# Antibody Fv design against a Bacillus DUF3219 family protein

Target, a DUF3219 family protein from Bacillus (possibly one domain of it): MELLELNGVRLKMYDCKESAGKNGRVISFILKVTSETYHDIAVLLYEKTFEIKVPKRGLDFRGKITNYYTSVTNLYNKDETGDFFVEMTEI

Starting Fv, with heavy (HC) and light (LC) chains each numbered sequentially: VH: QVQLQESGAELVRPGASVKLSCKASGYTFTNYNMNWVKQRPGQGLEWIGNINPKNGVTNYNQKFKDKATLTVDKSSNTAYIQLSSPTSEDSAVYYCTREELFVLYWGQGTTLTVSA VL: DIQLTQSPALMSASPGEKVTMTCSASSSIDLVYWYQQKPRSSPKPWIYLTSKLESGVPARFSGSGSGTSYSLTISSMEAEDAATYYCQQHYFGLSTFGGGTKLELK

Predicted starting complex, target first:
């Protein structure tokens, strides 16, 4: 679990992986969501372009979502968590 | 451009298994869930299920778990729905949809008619 | 499971009239998505995240709601707005549609 900032919003991310694409950096990670956090995370992701900071890795770049998918979870069951898999590519 | 091209209309007899296809293009097929939706003539939309094309994991509406089987072929960027033991209740338009940030983007639909 | 009930099932409006249709959930949910479907056509995304308009959707449309009660509003009916509108909610990986509201031009 690591700190991620997207457009100034601090998030906990899991399984962060970095790679280099033809057009710049590629970063992928998992966000864990609950019924309490789902709305704010969904609204954030719909901004589609981001200032991306990962302090422990020294990352500070602008990127866009280039892939995502979710786990299968009924978030409206008590204490359930869902996974957002997100990939962002530097722009 | 993103496109979902579904197979053509099908006419089948009751009991004969049928498999409908949805060929995707214009995006990375394995990175977005594919959903299937049923619409009977003059009726509303029923979600059948989805499949994650990367790992093949499926989820079904309980109503359809014994009726529908969702699969993908990654080499051809094609999703499939197989309907077992069709009856007249299965006569409908079947849509494939690409899920992006929870919004569904729809193919043109395939009409299935099950007749005696 | 979450059930969505749309009301009314059928309605008519004259050009210029305000139109409001509702989507009621059987238990509290957070976000609703709306689709427009015209005859012989696939549904189109219309409103996402309860209140945000998809690209190309006229500004006369709006969405609102929370908890168990959600609505789609057209501030001033146009002929091209005649269609069937469906609401949708989803869990991660599971989805439910309402039964639809058919809006006809009077």
């Amino acid at each position: 679990m690591e700190l991620l900032e997207l457009n100034g919003v601090r998030l906990k991310m899991y399984d962060c992986k970095e790679s280099a694409g033809k057009n710049g950096r590629v970063i992928s990670f998992i966000l864990k969501v609950t019924s309490e956090t789902y709305h704010d995370i969904a609204v954030l992701l719909y901004e589609k372009t981001f200032e991306i900071k990962v302090p422990k890795r020294g990352l500070d770049f602008r990127g866009k979502i280039t892939n995502y998918y979710t786990s299968v979870t009924n978030l409206y069951n008590k204490d359930e968590t869902g996974d957002f898999f997100v990939e962002m590519t530097e722009i | 451009q993103v496109q979902l091209q579904e197979s053509g209309a099908e006419l089948v007899r009751p009991g004969a298994s049928v498999k409908l296809s949805c060929k995707a293009s214009g995006y990375t097929f394995t990175n977005y869930n594919m959903n299937w939706v049923k619409q009977r003539p003059g009726q509303g939309l029923e979600w059948i299920g989805n499949i994650n094309p990367k790992n093949g994991v499926t989820n079904y509406n309980q109503k359809f778990k014994d009726k529908a089987t969702l699969t993908v072929d990654k080499s051809s960027n094609t999703a499939y729905i197989q309907l077992s033991s069709p009856t007249s209740e299965d006569s409908a338009v079947y849509y494939c949809t690409r899920e992006e940030l929870f919004v569904l983007y729809w193919g043109q639909g395939t009409t299935l008619t099950v007749s005696a | 499971d979450i059930q969505l009930t749309q009301s009314p099932a059928l309605m008519s409006a004259s050009p210029g009239e305000k139109v409001t249709m509702t989507c009621s959930a059987s238990s509290s949910i957070d976000l609703v998505y709306w689709y427009q479907q015209k005859p012989r056509s696939s549904p189109k995304p219309w409103i996402y995240l309860t209140s945000k308009l998809e690209s190309g959707v006229p500004a006369r449309f709006s969405g609102s709601g929370s908890g168990t009660s959600y609505s789609l509003t057209i501030s001033s009916m146009e002929a091209e707005d005649a269609a069937t509108y469906y609401c949708q909610q989803h869990y991660f990986g599971l989805s439910t549609f309402g039964g639809g509201t058919k809006l006809e031009l009077k």

Structures and binding changes alike come from computational prediction, not measurement.

## The first CDR loops and LC CDR2

Step 1. The binder is altered by HC N31E + LC L31F. Its predicted grip on the target is thereby greatly tightened, and this variant becomes the reference. LC Leu31 rests on target Tyr38 and His39, while Phe also reaches Ala42 and Val43, so the larger ring probably covers this helix better. HC Glu31 settles against target Thr66, where Asn only brushed the neighboring residues. Either swap may contribute.

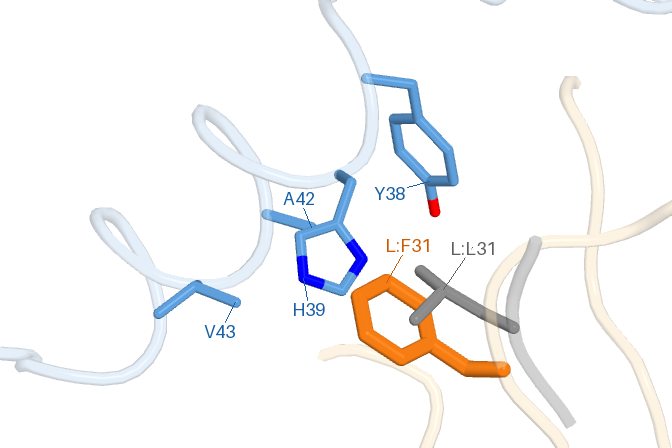
LC L31F beside target Tyr38, His39, Ala42 and Val43, with the old side chain gray, the new one orange and the target's residues blue. In every panel, a dashed line is a polar contact in that particular model; the text goes by what most predictions agree on, which may be fewer bonds.

Step 2. With HC T30A + LC I29K in place, the binder plausibly binds much worse in the model, so both swaps are dropped. HC position 30 only grazes target Thr66 and Asn67 either way. LC Ile29 lies against target Tyr76, but Lys finds no stable partner, and neighboring LC Asp30 loses its hydrogen bonds to that tyrosine. Trading a hydrophobic contact for a flexible, charged side chain is the likelier cause.

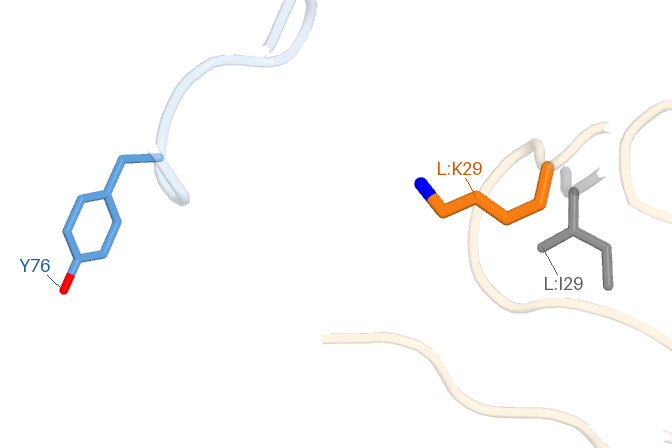
LC I29K with target Tyr76.

Step 3. Once HC E31D + LC D30G is introduced, the predicted interaction weakens sharply, and the reference stands. HC Asp31 still meets target Thr66. LC Gly30 keeps the backbone hydrogen bond to target Tyr76, but gives up Asp's side-chain bond to it and the packing against Tyr38 and His39. Glycine may leave a gap and make the loop too flexible.

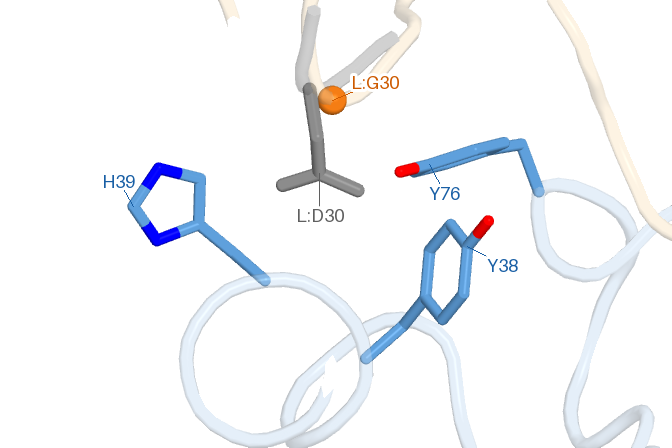
LC D30G with target Tyr38, His39 and Tyr76.

Step 4. With LC L49Y, the modelled binder appears to bind far less tightly, and Leu stays. This CDR2 side chain moves from target Tyr46 to Val43, while HC Leu101 and LC Tyr33 both lose hydrogen bonds to Tyr46. The bulkier ring seems to disturb the residues gathered around that tyrosine.

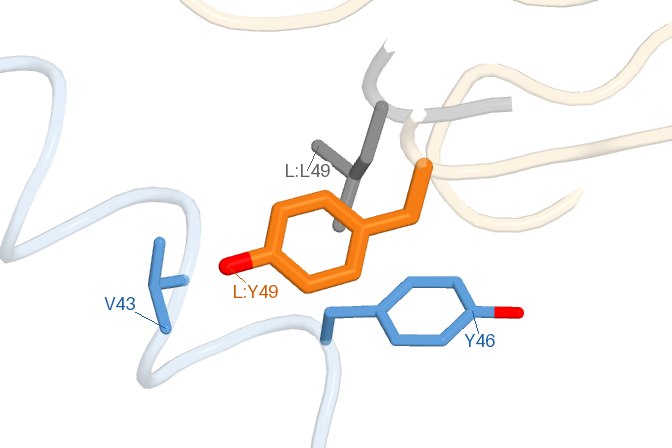
LC L49Y with target Val43 and Tyr46.

## The CDR3 loops and neighboring LC CDR1

Step 5. HC E100D + LC D30V + LC H90Y appears beneficial to predicted binding, and the variant becomes the reference. HC Asp100 retains the salt bridge to target Lys48. LC Val30 exchanges a side-chain hydrogen bond to target Tyr76 for packing against it, keeping the backbone bond and the contact with His39. LC Tyr90, like His before it, is only lightly engaged. Better hydrophobic coverage of target Tyr76 is a possible explanation, though no swap is isolated.

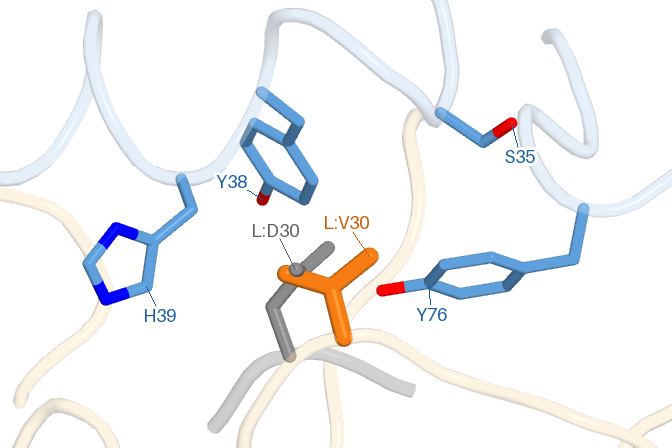
LC D30V with target Ser35, Tyr38, His39 and Tyr76.

Step 6. The binder is altered by HC E31S + LC F31L. Its predicted grip loosens, so neither swap is kept. HC Ser31 stays against target Thr66 and adds a hydrogen bond to its backbone. LC Leu31 holds target Tyr38 and His39 but falls short of Ala42, which fits the idea that Phe fills this surface better.

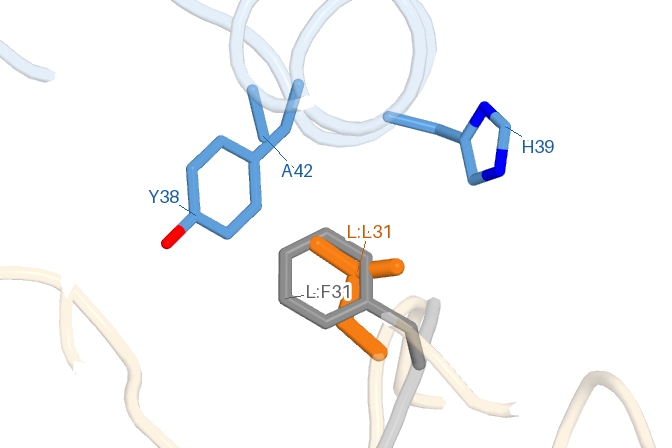
LC F31L with target Tyr38, His39 and Ala42.

Step 7. With HC L101K in place, computed binding is much worse, and Leu stays. Leu101 nestles among target Leu45, Tyr46, Lys48, Ile65 and Tyr68. Lys keeps hold of Tyr46 and bonds to the Glu47 backbone, but abandons the rest, and the salt bridge from HC Asp100 to target Lys48 breaks. A positive charge probably fits poorly in a largely hydrophobic pocket bordered by another lysine.

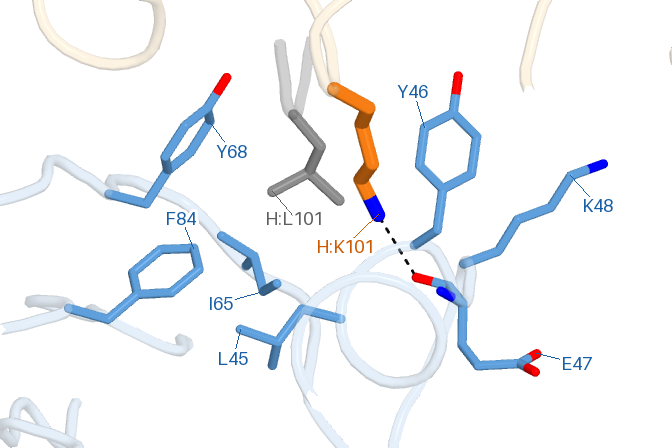
HC L101K with target Leu45, Tyr46, Glu47, Lys48, Ile65, Tyr68 and Phe84.

Step 8. Once LC F31A + LC F92Y is introduced, the modelled interaction weakens greatly, and both swaps are discarded. LC Ala31 has no lasting contact with the target helix. LC Phe92 fills a pocket formed by target Val33, Tyr38, Thr70, Thr73, Leu75, Gly82, Asp83 and Phe84, and pairs backbones with Thr73. Tyr92 rests only on target Ser71. The pocket may have no room for a hydroxyl, although losing the ring at LC 31 could also be costly.

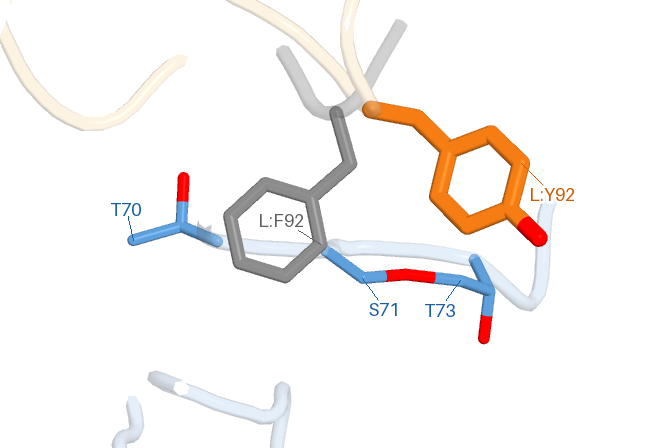
LC F92Y with target Thr70, Ser71 and Thr73, the old binder laid onto the new pose.

Step 9. With HC F102W + LC I29V + LC Y33F, the binder is predicted to bind less tightly, and the reference holds. HC Trp102 keeps Phe's contact with target Phe84 and reaches Ala42 and Tyr46. However, the shorter LC Val29 slips off target Tyr76, and LC Phe33 lacks the hydroxyl that bonded to target Tyr46. Backbone bonds from LC Val30 and Phe92 also disappear. These losses seem to outweigh the extra coverage.

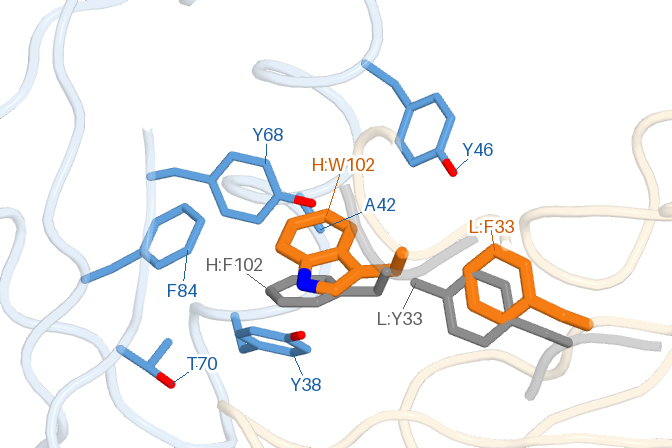
HC F102W and LC Y33F with target Tyr38, Ala42, Tyr46, Tyr68, Thr70 and Phe84.

## HC CDR2 and the loops across the interface

Step 10. HC K54H appears detrimental to predicted binding, so Lys stays. Lys54 lies along target Asn67 and forms a salt bridge with Glu87, whereas His only skims Asn67. Being shorter and mostly uncharged, it probably cannot replace that ion pair.

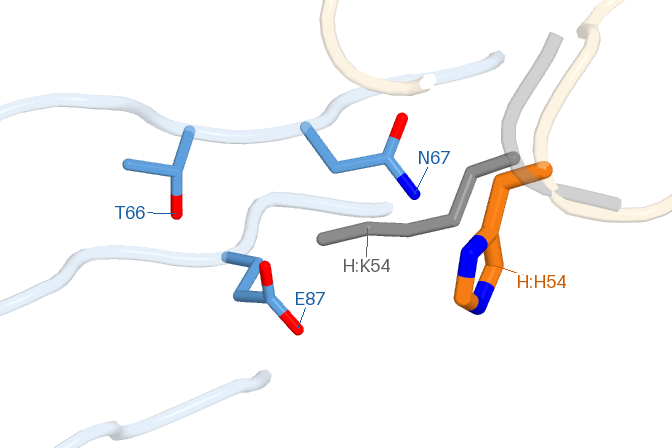
HC K54H with target Thr66, Asn67 and Glu87.

Step 11. The binder is altered by LC V30Q + LC Y90R + LC Y91M. Its predicted grip is much looser, and the reference is unchanged. LC Gln30 leaves target His39 and Tyr76 to bond with the Ser35 backbone, and LC Arg90 makes little contact. LC Met91 keeps target Tyr76 and trades Asn74 for Ser35, Tyr38 and Leu75. Across the interface, HC Asn52 loses hydrogen bonds to target Asn67 and Tyr68, suggesting that the new LC contacts come at the expense of the overall fit.

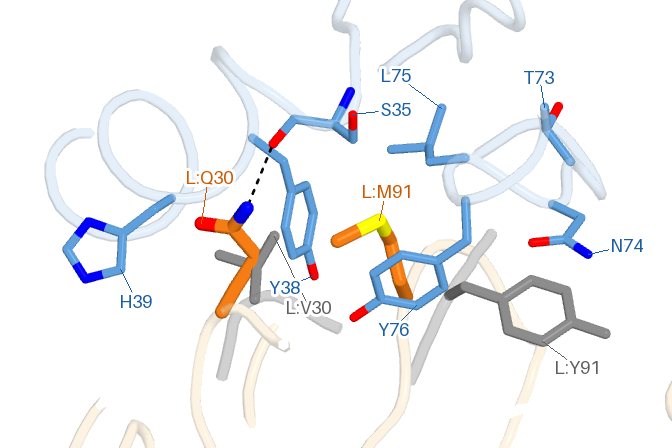
LC Y91M and LC V30Q with target Ser35, Tyr38, His39, Thr73, Asn74, Leu75 and Tyr76.

Step 12. With HC L101F + LC F31P + LC Y91T in place, the binder plausibly binds far worse in the model, and none is retained. HC Phe101 touches the same pocket as Leu but loses the backbone hydrogen bonds to target Tyr46 and Tyr68. LC Pro31 keeps only target His39, and LC Thr91 only Tyr76. All three positions give something up, so the cost cannot be assigned to one.

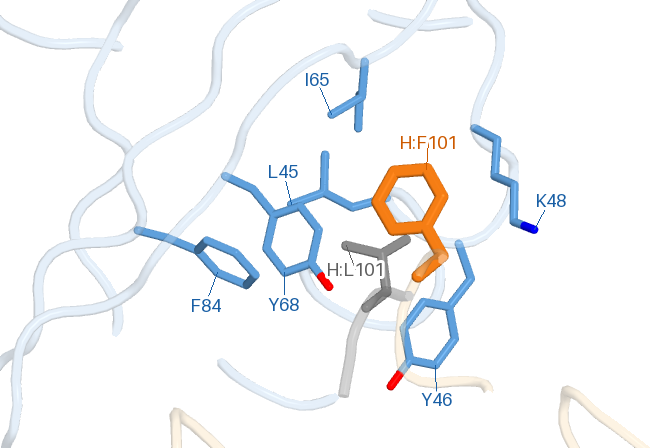
HC L101F with target Leu45, Tyr46, Lys48, Ile65, Tyr68 and Phe84.

Step 13. Once HC N55F is introduced, the predicted interaction strengthens, making this the reference. Asn55 hardly reaches target Tyr69, while Phe lies across Asn67, Tyr69 and Phe85. HC Val57 also meets target Tyr69, and HC Thr30 gains a backbone bond to target Asn67. The ring probably helps by burying an aromatic patch on the target's strands that Asn left uncovered.

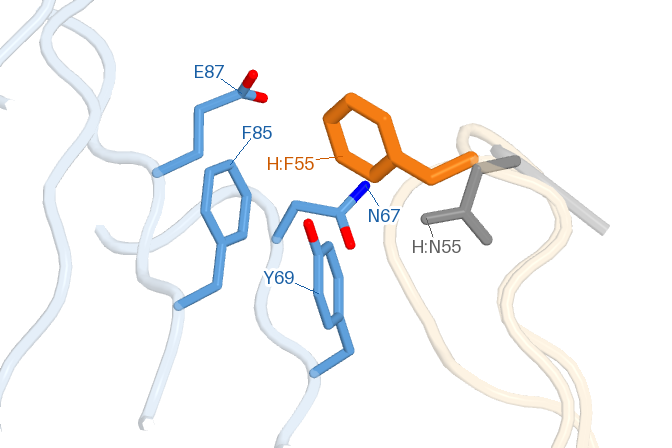
HC N55F with target Asn67, Tyr69, Phe85 and Glu87.

Step 14. With HC F102D + LC L49F + LC Y91R, the modelled binder appears to bind far less tightly, and the swaps are dropped. HC Asp102 leaves target Tyr68, Thr70 and Phe84 for Tyr46. LC Phe49 keeps target Tyr46 but loses Val43. LC Arg91 gives up target Thr73, Asn74 and Tyr76 for a salt bridge to Glu80, and the binding pose moves. The new polar contacts seem a poor exchange for two well-packed rings.

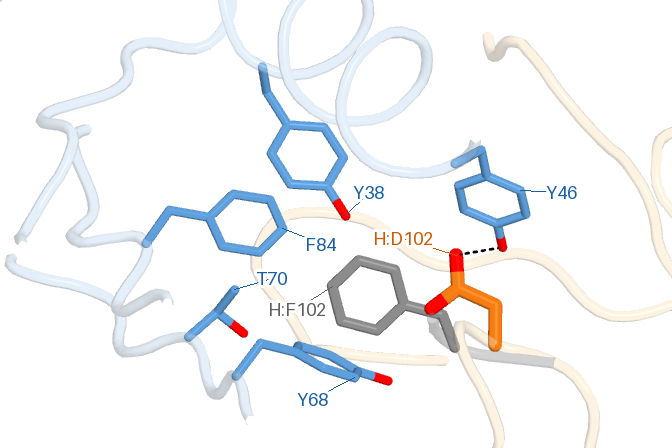
HC F102D with target Tyr38, Tyr46, Tyr68, Thr70 and Phe84.

Step 15. HC E31S + HC D100E + LC Y90N appears roughly inconsequential for predicted binding, so the reference stays. HC Ser31 loosens from target Thr66, and HC Glu100 misses the salt bridge to target Lys48. LC Asn90 loses the hydrogen bonds that Tyr makes to target Tyr38 and Thr70 in the current reference. New contacts, including HC Asn52 against target Tyr69, may compensate, but the contacts do not clearly explain the tie.

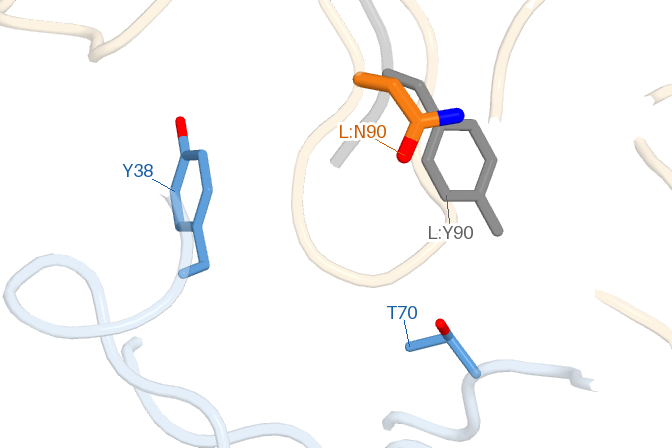
LC Y90N with target Tyr38 and Thr70.

Step 16. The binder is altered by HC F55L + LC F31Y + LC Y48H. Its predicted grip slackens, and the reference holds. HC Leu55 keeps target Phe85 but misses Asn67 and Tyr69. LC Tyr31 stays on target His39 while exchanging Tyr38 and Ala42 for Val43. In the framework, LC His48 still meets target Tyr46. Poorer coverage at either former Phe could account for the decline.

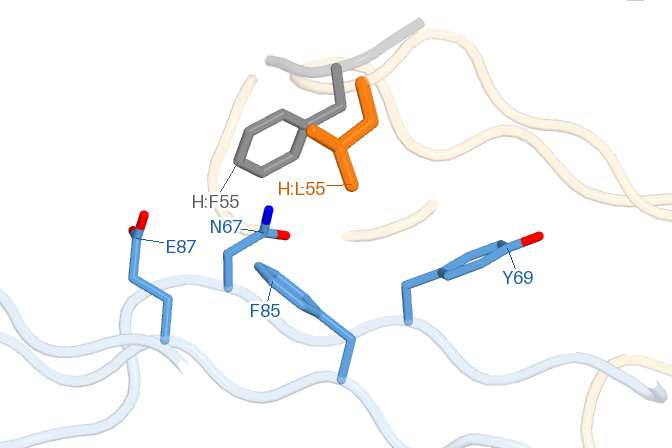
HC F55L with target Asn67, Tyr69, Phe85 and Glu87.

Step 17. With HC F55D in place, computed binding is much worse, and Phe stays. Asp makes no stable contact where Phe covered target Asn67, Tyr69 and Phe85, and HC Val57 comes off target Tyr69 too. A small carboxylate offers little to the aromatic patch and may be repelled by nearby target Glu87.

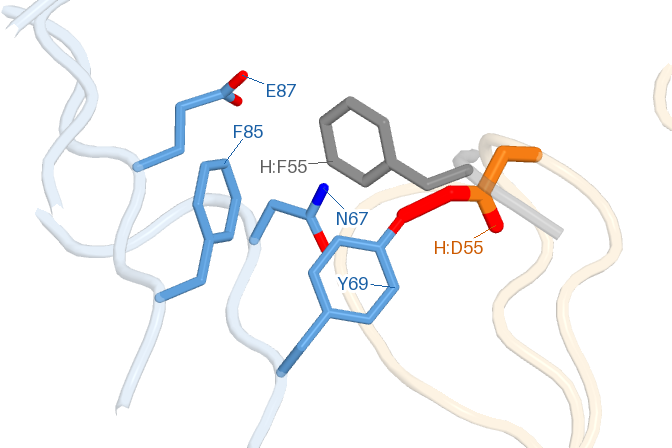
HC F55D with target Asn67, Tyr69, Phe85 and Glu87.

Step 18. Once HC E99G is introduced, the predicted interaction weakens markedly, and Glu stays. Glu99 both hydrogen-bonds to and leans on target Tyr68, which Gly scarcely reaches. The pose changes, HC Asp100 loses its salt bridge, and HC Leu101 parts from target Leu45 and Lys48. Glu may therefore help hold HC CDR3 in shape as well as engaging the target.

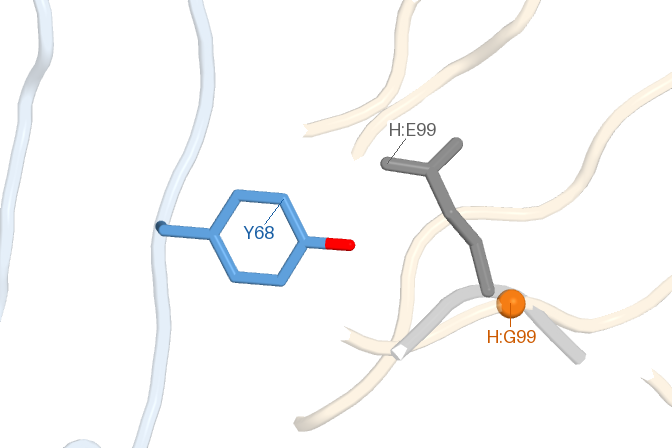
HC E99G with target Tyr68.

## The interface as a whole

The best design comes from step 13 and carries HC N31E + N55F + E100D and LC D30V + L31F + H90Y. It is predicted to bind far better than the start, with a confidently modelled interface.

Final sequence: VH: QVQLQESGAELVRPGASVKLSCKASGYTFTEYNMNWVKQRPGQGLEWIGNINPKFGVTNYNQKFKDKATLTVDKSSNTAYIQLSSPTSEDSAVYYCTREDLFVLYWGQGTTLTVSA VL: DIQLTQSPALMSASPGEKVTMTCSASSSIVFVYWYQQKPRSSPKPWIYLTSKLESGVPARFSGSGSGTSYSLTISSMEAEDAATYYCQQYYFGLSTFGGGTKLELK

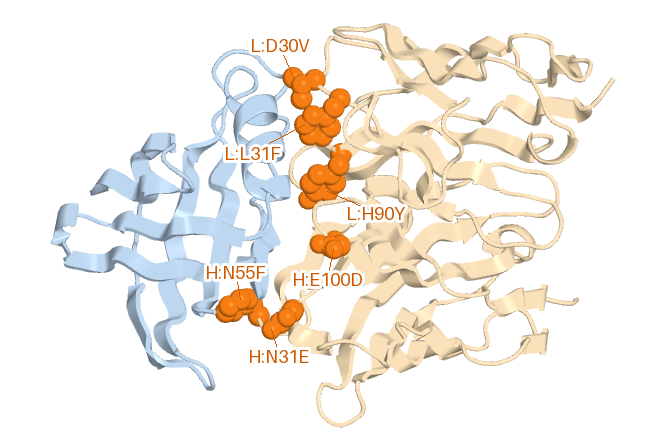
The whole final complex, with the target pale blue, the binder pale orange and the side chains that differ from the start as orange spheres.

The predictions favor closely fitted hydrophobic side chains on this tyrosine-rich target. In the HC, they favor Phe55 over target Tyr69 and Phe85, Leu101 in the pocket between target Tyr46 and Tyr68, and Phe102 against target Tyr68 and Phe84. In the LC, they point to Phe31 on the target helix at Tyr38 and His39, Phe92 in the pocket beside target Phe84, Leu49 against target Val43 and Tyr46, and Ile29, Val30 and Tyr91 around target Tyr76. Several of these preferences rest on combined swaps and are less certain.

Polar groups are favored where they have a specific partner: HC Lys54 with target Glu87, HC Glu99 with target Tyr68, and probably LC Tyr33 with target Tyr46. HC 31, HC 100 and LC 90 look more tolerant. The predictions argue against charges at the hydrophobic sites, glycine in place of an engaged side chain, and extra bulk at LC 49 or HC 101 that may disturb the hydrogen bonds nearby.